Designing a Minibinder Against the Phosphate Import ATP-Binding Protein PstB 3

An exposed β-strand poses two chemical problems for a binder. Its backbone amides and carbonyls need hydrogen-bond partners in the proper register, and its side chains need a complementary surface. The site on the phosphate import ATP-binding protein PstB 3 presented both, with largely nonpolar strands bordered by helices and polar loops. All structures and outcomes described here were predicted computationally, not measured by experiment.

Target sequence, possibly one domain of the protein: MELRKHVGMVFQKPNPFPMSIYENIAYGPRIHGVTNKKVLDQIVEGSLKAVALWDEVKDRLNKSALALSGGQQQRLCIARTIAIEPEVILMDEPTSALDPISTLKIEELMDTLRENYTVIIVTHNMQQAARISDYTAFFFNGEIIEF

Starting binder, 72 residues: RNRPMNYSNADELVEAFDRGEFRRLPEGFVAILTINPADVDDDDEDSPEFLALRAEAIDAMDRIAERILAAR

This is the structural model for those sequences.
């Protein structure tokens, strides 16, 4: 068993699959051999709770993920990622397409995710970097800026 | 909290990581790879300069992730 599959990726634009909320999260576990419905139900519930989305969607798990708001879709994408229990999560501008309220929810989620995952984020939002990071690296063209 | 560190390309950051300049946390951590705002014209994400720096940050992110997994 190779450990390379323990990397999750979250993209700037929420990219839920054109499937139900349930199926979005169950997809990865099924590919990795989880076939028991009861175990899949537990993974889906646990993943949605981990991103604070369970109470918002628990009565509509069989409905299309595409009907969710952009902020809900991004949290769903994170739940889909953690459903396979990765060791590292890569995020590419995870909040740049979101409204301020949804951005705050994702930032709060980072505090809980860091307890179990290494999270590496690319962003040009320097105030966000200052709020949530343990390490900050600046890339520049020709000049050094210190903050 | 961390001191900000400045790099002009992914090779420099990855070399710094390999030298142990980042503290290794056995638990998870959050690392932010950000773009120097002096080289970004407002929110112009289409400029060649912004896209080049973004590509370096993404390359560094991928290479650091591989190193973290290989250390297991």
């Amino acid at each position: 068993m190779e450990l390379r599959k323990h990397v999750g990726m979250v993209f700037q634009k929420p990219n839920p699959f054109p499937m139900s909320i349930y199926e979005n999260i169950a997809y990865g576990p099924r590919i990795h051999g989880v076939t028991n419905k009861k175990v899949l139900d537990q993974i889906v519930e646990g993943s949605l709770k981990a991103v604070a989305l369970w109470d918002e969607v628990k009565d509509r798990l069989n409905k299309s993920a595409l009907a969710l708001s952009g902020g809900q879709q991004q949290r769903l994408c994170i739940a889909r990622t953690i459903a396979i229990e990765p060791e590292v999560i890569l995020m590419d501008e995870p909040t740049s397409a979101l409204d301020p309220i949804s951005t705050l929810k994702i930032e709060e989620l980072m505090d809980t995710l860091r307890e179990n995952y290494t999270v590496i984020i690319v962003t040009h939002n320097m105030q966000q970097a200052a709020r949530i990071s343990d390490y900050t690296a600046f890339f520049f063209n020709g000049e050094i800026i210190e903050f | 909290r961390n001191r900000p560190m400045n790099y002009s390309n992914a090779d420099e950051l990855v070399e710094a990581f390999d030298r142990g300049e980042f503290r290794r946390l056995p638990e998870g951590f959050v690392a932010i790879l950000t773009i120097n705002p002096a080289d970004v014209d407002d929110d112009d994400e289409d400029s060649p300069e912004f896209l080049a720096l973004r590509a370096e940050a993404i390359d560094a992110m991928d290479r650091i992730a591989e190193r973290i997994l290989a250390a297991r």

In the starting model, binder strand 2 ran between two target strands, pairing with Val119–Thr123 on one side and Tyr135–Phe139 on the other. Binder strand 1 paired with target Thr136–Phe140, and binder helix 3 lay across the sheet. Each design was made from, and compared with, the best sequence so far, called the parent sequence.

1. Tyr7→Leu/Arg23→Tyr/Phe50→Tyr ranked worse than the starting sequence and was not kept. In the parent, Tyr7 of strand 1 had packed against target Ala137 and Phe139, Arg23 of helix 2 against target Tyr135, and Phe50 of helix 3 against target His124. The mutant could not be placed reliably on the target, so its contacts were unknown, and no single mutation could be blamed.

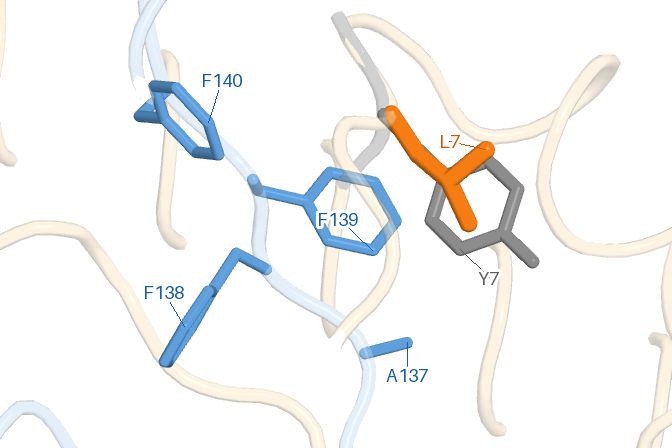
Tyr7→Leu beside target Ala137, Phe138, Phe139 and Phe140, with the old side chain in gray, the new one in orange and target residues in blue. Only one of the repeated predictions is pictured each time, with dashes for its possible hydrogen bonds; the description keeps to bonds found in a majority of the models.

2. Leu69→Phe, near the end of helix 3, was disfavored by the calculation and discarded. Leucine had rested against target Val7, Glu87 and Val88, whereas phenylalanine met target Glu2, Leu3 and His6. The rigid ring probably fitted the original patch poorly, and contacts gained elsewhere did not make up the difference.

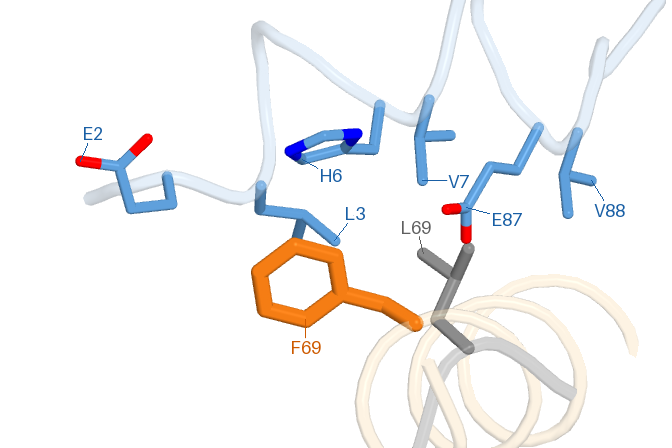
Leu69→Phe with target Glu2, Leu3, His6, Val7, Glu87 and Val88.

3. Glu56→Met ranked lower, leaving the parent unchanged. This helix 3 glutamate had packed against target Phe139. Methionine might seem a natural partner for an aromatic ring, but no dependable binding geometry emerged, and the contacts offered no explanation.

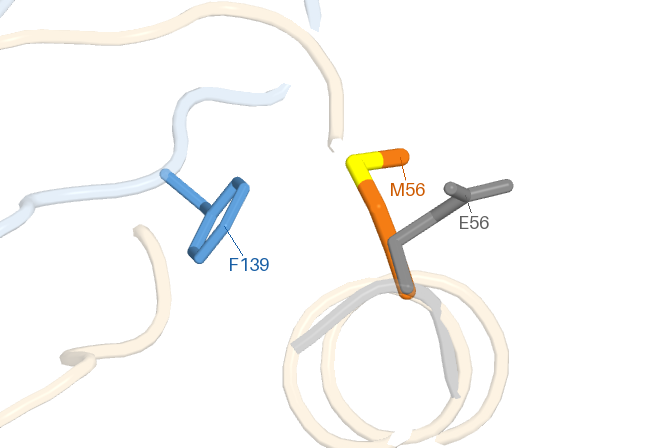
Glu56→Met next to target Phe139.

4. Phe29→Ala, at the start of strand 2, ranked about level with the parent and was not adopted. Alanine gave up the packing against target Thr118 and Asp134 but kept contact with Tyr135 and the backbone hydrogen bond to Val119. Binder Leu25 and Pro26 gained contacts with target Tyr135 and Thr118, respectively, perhaps compensating for the missing ring.

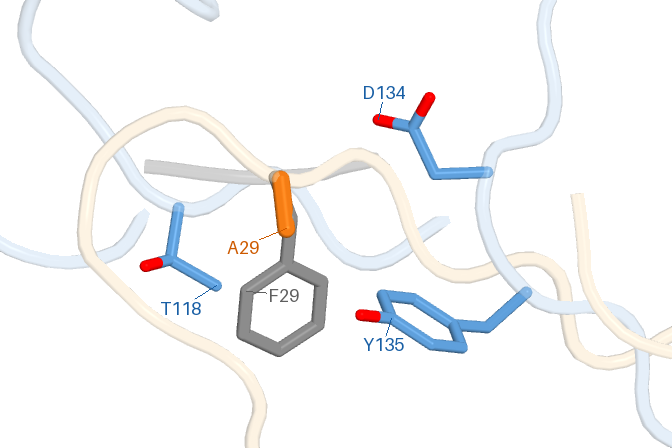
Phe29→Ala with target Thr118, Asp134 and Tyr135.

5. Glu49→Lys left the ranking essentially unchanged and was set aside. The glutamate, in helix 3, had only grazed target Asn141, and lysine found no consistent partner. Reversing the charge apparently mattered little at so peripheral a position.

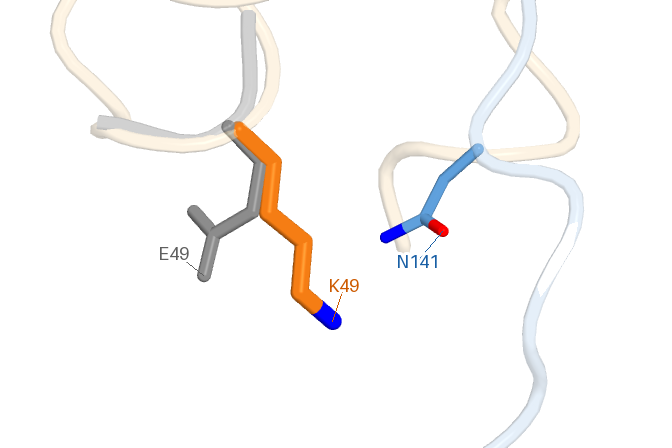
Glu49→Lys near target Asn141.

6. Tyr7→Phe/Ile32→Thr ranked better and became the parent sequence. In strand 2, Thr32 preserved the backbone pairing and the packing against target Ile121, Ala129, Ile132 and Ser133, while adding hydrogen bonds to Ser133 and Thr136. Threonine is β-branched like isoleucine, so it suits a strand, and its hydroxyl can satisfy polar neighbors. Phe7 retained its backbone bonds and its contact with target Ala137 but no longer touched Phe139. The new hydrogen bonds were a plausible source of the gain, although neither mutation was tested alone.

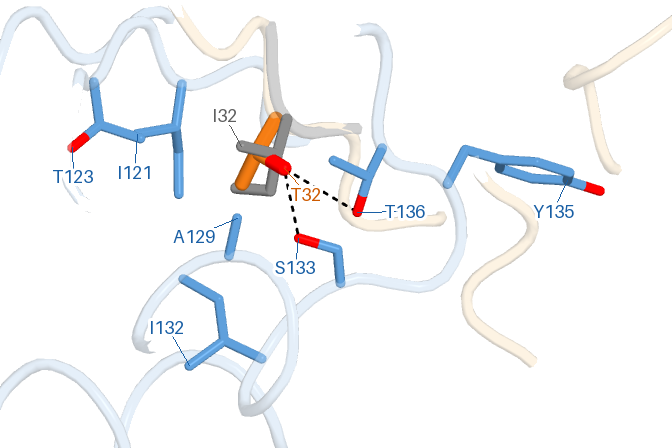
Ile32→Thr among target Ile121, Ala129, Ile132, Ser133 and Thr136.

7. Val30→Ile, in strand 2, was neither favored nor disfavored, and valine stayed. The longer side chain reached target Met110 but lost Ile132, keeping its contacts with Arg114, Val119 and Ser133 and its backbone bonds to Asp134 and Tyr135. One nonpolar contact seemed simply to have replaced another.

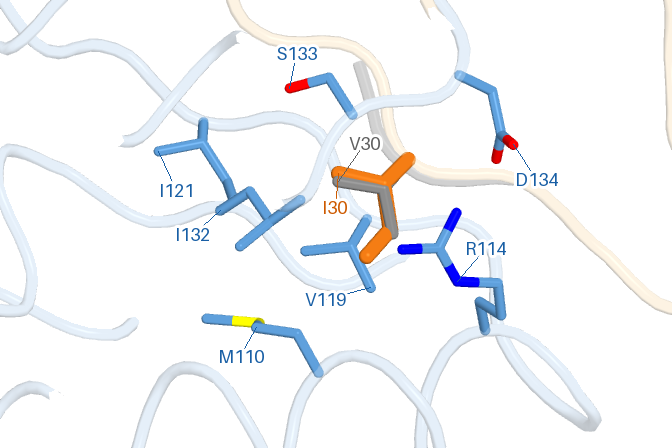
Val30→Ile with target Met110, Arg114, Val119, Ile132 and Ser133.

8. Pro4→Leu/Ser8→Arg/Thr34→Ala was expected to enhance affinity, and all three mutations were carried forward. In strand 1, proline had touched only target Phe138, while leucine also covered Thr136 and Phe147. In the adjoining loop, Arg8 packed against target Phe140, which serine had scarcely reached. Ala34 in strand 2 lost contact with target His124 but kept Met126, Phe138 and its backbone pairing. Broader coverage of the aromatic side chains may have helped, though the contributions could not be separated. The gain came despite the loss of the hydrogen bond from binder Thr32 to target Thr136.

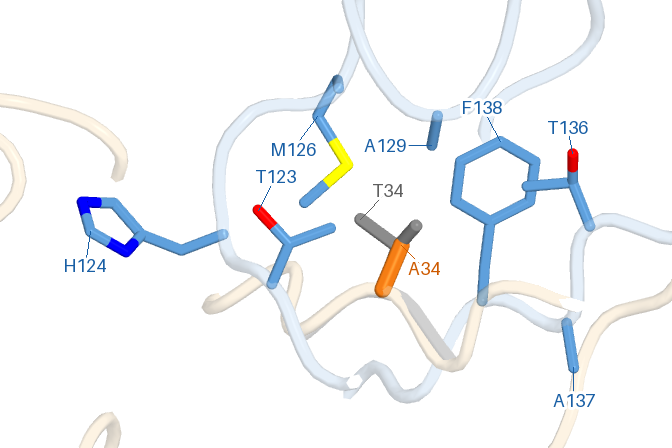
Thr34→Ala with target His124, Met126, Ala137 and Phe138.

9. Asn36→Leu, in the loop after strand 2, made no appreciable difference to the ranking and was dropped. Leucine exchanged packing on target Met126 for Phe138, retaining contact with Ile145 and the backbone bond to Phe139. That bond, available to either residue, may have mattered more than side-chain polarity.

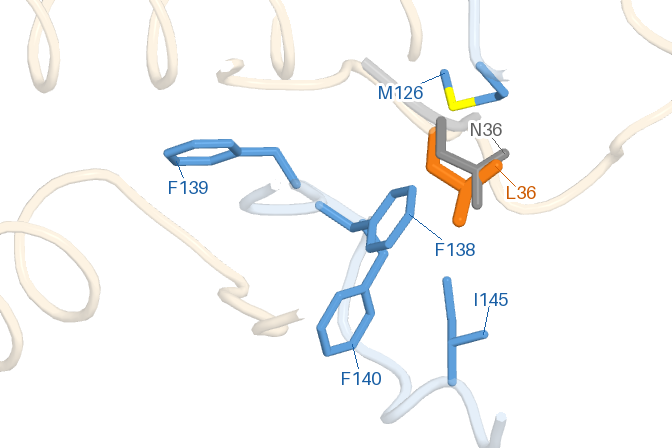
Asn36→Leu with target Met126, Phe138, Phe139 and Ile145.

10. Asn6→Tyr ranked about the same as the parent, which was retained. Both residues packed from strand 1 against target Phe138, Phe140 and Ile144. The larger ring found no additional partner, consistent with the lack of benefit.

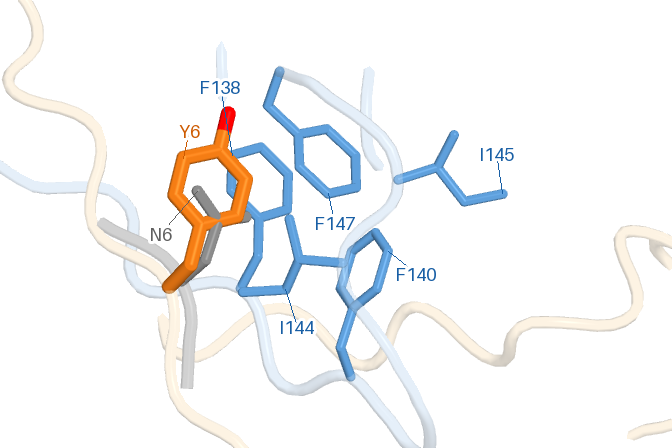
Asn6→Tyr against target Phe138, Phe140 and Ile144.

11. Phe29→Tyr/Leu53→Tyr/Ala60→Leu ranked far worse and was rejected. Tyr29 reproduced the contacts of phenylalanine, and Leu60 in helix 3 touched target Phe139 as alanine had. The conspicuous change was at position 53 of the same helix, where leucine had packed against target Phe139, Phe140 and Asn141, and tyrosine instead hydrogen-bonded to Glu93. Binder Asn6 and Arg8 also lost contact with target Phe140. Poorer burial of these rings was a likely cost, but no mutation was isolated.

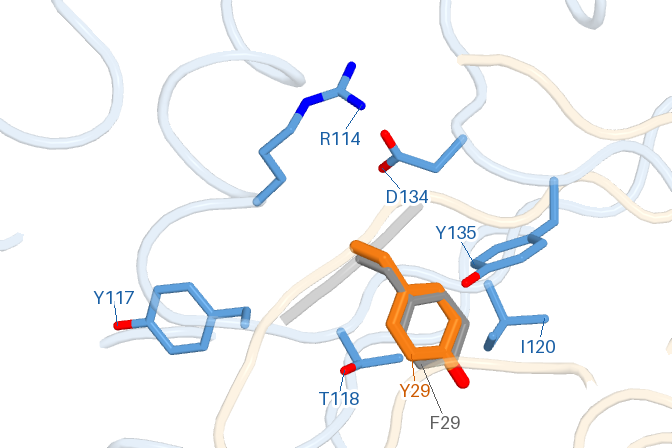
Phe29→Tyr with target Tyr117, Thr118, Asp134 and Tyr135.

12. Leu33→Ala, in the middle of strand 2, was expected to reduce affinity sharply, so leucine remained. Alanine kept the backbone bonds to target Ile121 and Thr123 and still touched Phe139, but it could not reach Ile120 or Val122. Removing three carbons probably left a gap in the hydrophobic interface, a defect for which intact strand pairing could not compensate.

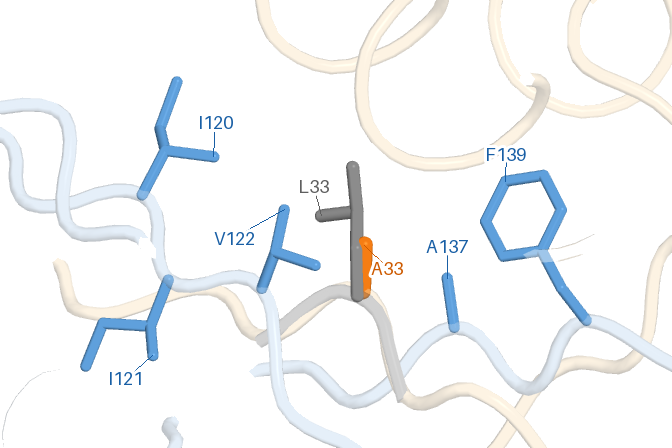
Leu33→Ala with target Ile120, Val122 and Phe139.

13. Phe29→Gly ranked far higher and gave a new parent sequence. The ring's packing against target Thr118, Asp134 and Tyr135 disappeared, while the backbone added a hydrogen bond to Arg114 alongside those to Tyr117 and Val119. In binder helix 2, Leu25 gained packing and a backbone bond to target Thr118, and Arg24 gained a backbone bond to Tyr135. Because alanine had been neutral here, albeit in an earlier parent, removal of the ring alone was an unlikely explanation. Glycine, with no β-carbon and greater torsional freedom, may have let the chain settle closer to the target.

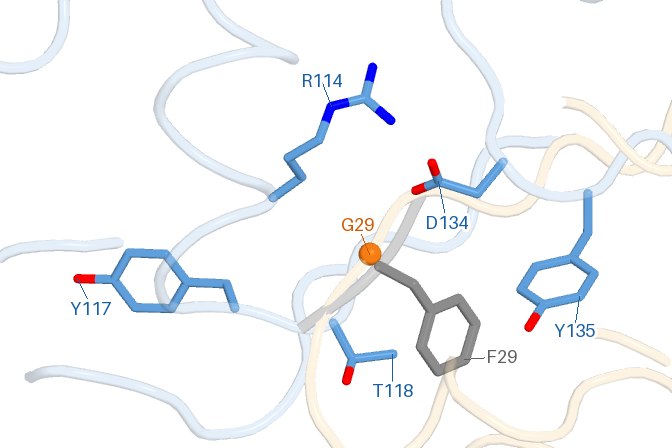
Phe29→Gly with target Arg114, Tyr117, Thr118, Asp134 and Tyr135.

14. The calculation disfavored Met5→Lys/Glu21→Asn, and neither mutation was kept. Met5 in strand 1 had packed against target Tyr135 and formed backbone bonds to Thr136 and Phe138; lysine retained only the bond to Phe138. Binder Asn2 also lost contacts with target Ser133 and Thr136. Loop position 21 made only marginal contact with target Tyr135 in either form. Fraying of strand 1 was therefore the more visible explanation, although a role for Asn21 could not be excluded.

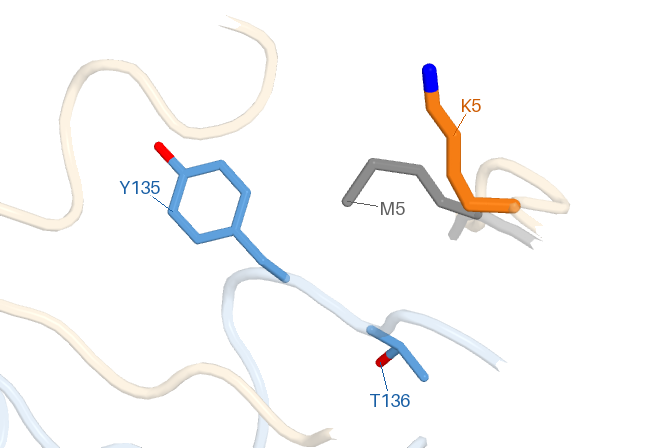
Met5→Lys beside target Tyr135 and Thr136.

15. Leu13→Arg/Leu25→Ile ranked much lower and was abandoned. Leu13 in helix 1 had packed against target Phe139, and Leu25 in helix 2 against target Thr118 and Tyr135. The modelled placement of the mutant was too uncertain to interpret. Arginine would bring charge to a nonpolar contact, and β-branched isoleucine is less suited to a helix than leucine, so either could have contributed.

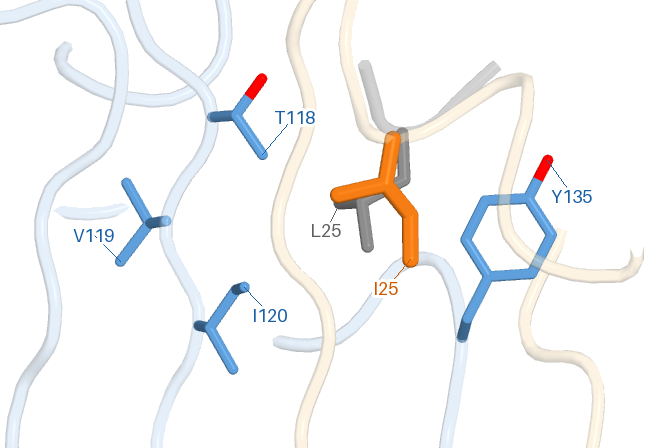
Leu25→Ile with target Thr118, Val119, Ile120 and Tyr135.

16. Phe7→Tyr/Val30→Gln/Glu56→Leu was strongly disfavored, and the parent stood. Tyr7 made the same contacts as phenylalanine. Gln30 lost packing on target Ser133 and extended toward Val119 and Ile121, hydrogen-bonding to the backbone of Ile132. Leu56 largely withdrew from target Phe139. Burying an amide among nonpolar groups may have been costly where valine and isoleucine had both been tolerated. However, methionine at position 56 had already ranked worse, so the loss of that glutamate was also suspect.

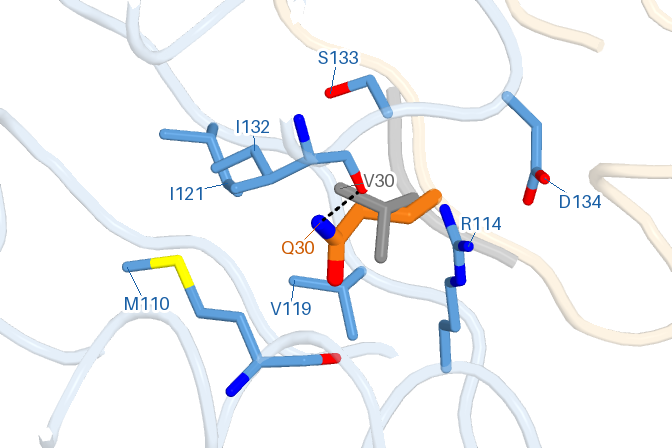
Val30→Gln with target Arg114, Val119, Ile121, Ile132 and Ser133.

The best sequence overall was design 13, carrying Pro4→Leu/Tyr7→Phe/Ser8→Arg/Phe29→Gly/Ile32→Thr/Thr34→Ala. It ranked far better than the starting binder, and its interface was predicted with confidence.

Final sequence: RNRLMNFRNADELVEAFDRGEFRRLPEGGVATLAINPADVDDDDEDSPEFLALRAEAIDAMDRIAERILAAR

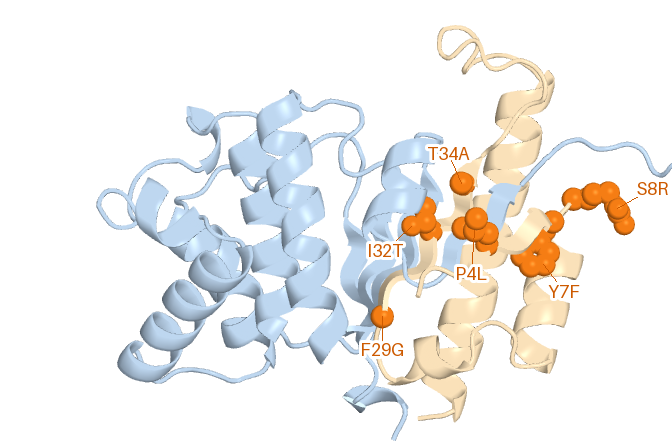
The final complex, with the target in pale blue, the binder in pale orange and side chains that differ from the start as orange spheres.

For this target, the predictions favored a binder that completed the β-sheet, with residues 29–35 paired between two target strands and residues 3–7 along target Asp134–Phe140. The clearest single-residue preferences were glycine at binder position 29, leucine over alanine at 33 against target Ile120, and leucine over phenylalanine at 69 against target Val7 and Val88. Position 30 accepted either valine or isoleucine. Threonine at 32, hydrogen-bonded to target Ser133, was favored together with Phe7, as were Leu4, Arg8 and Ala34 as a group around target Phe138 and Phe140.

The calculations also favored keeping Glu56 and, on less direct evidence, binder Met5, Leu13, Leu25 and Leu53, which helped cover target Tyr135, Phe139 and Phe140. Charged or polar replacements at positions 5, 13, 30 and 53 appeared only in poorer designs, always with other mutations, and were best treated with caution. Added hydrophobic bulk at positions 6 and 36 and charge reversal at 49 brought no predicted benefit. What the models favored was close backbone pairing supported by well-fitted nonpolar side chains, with no gaps in the center and no excess bulk at the ends.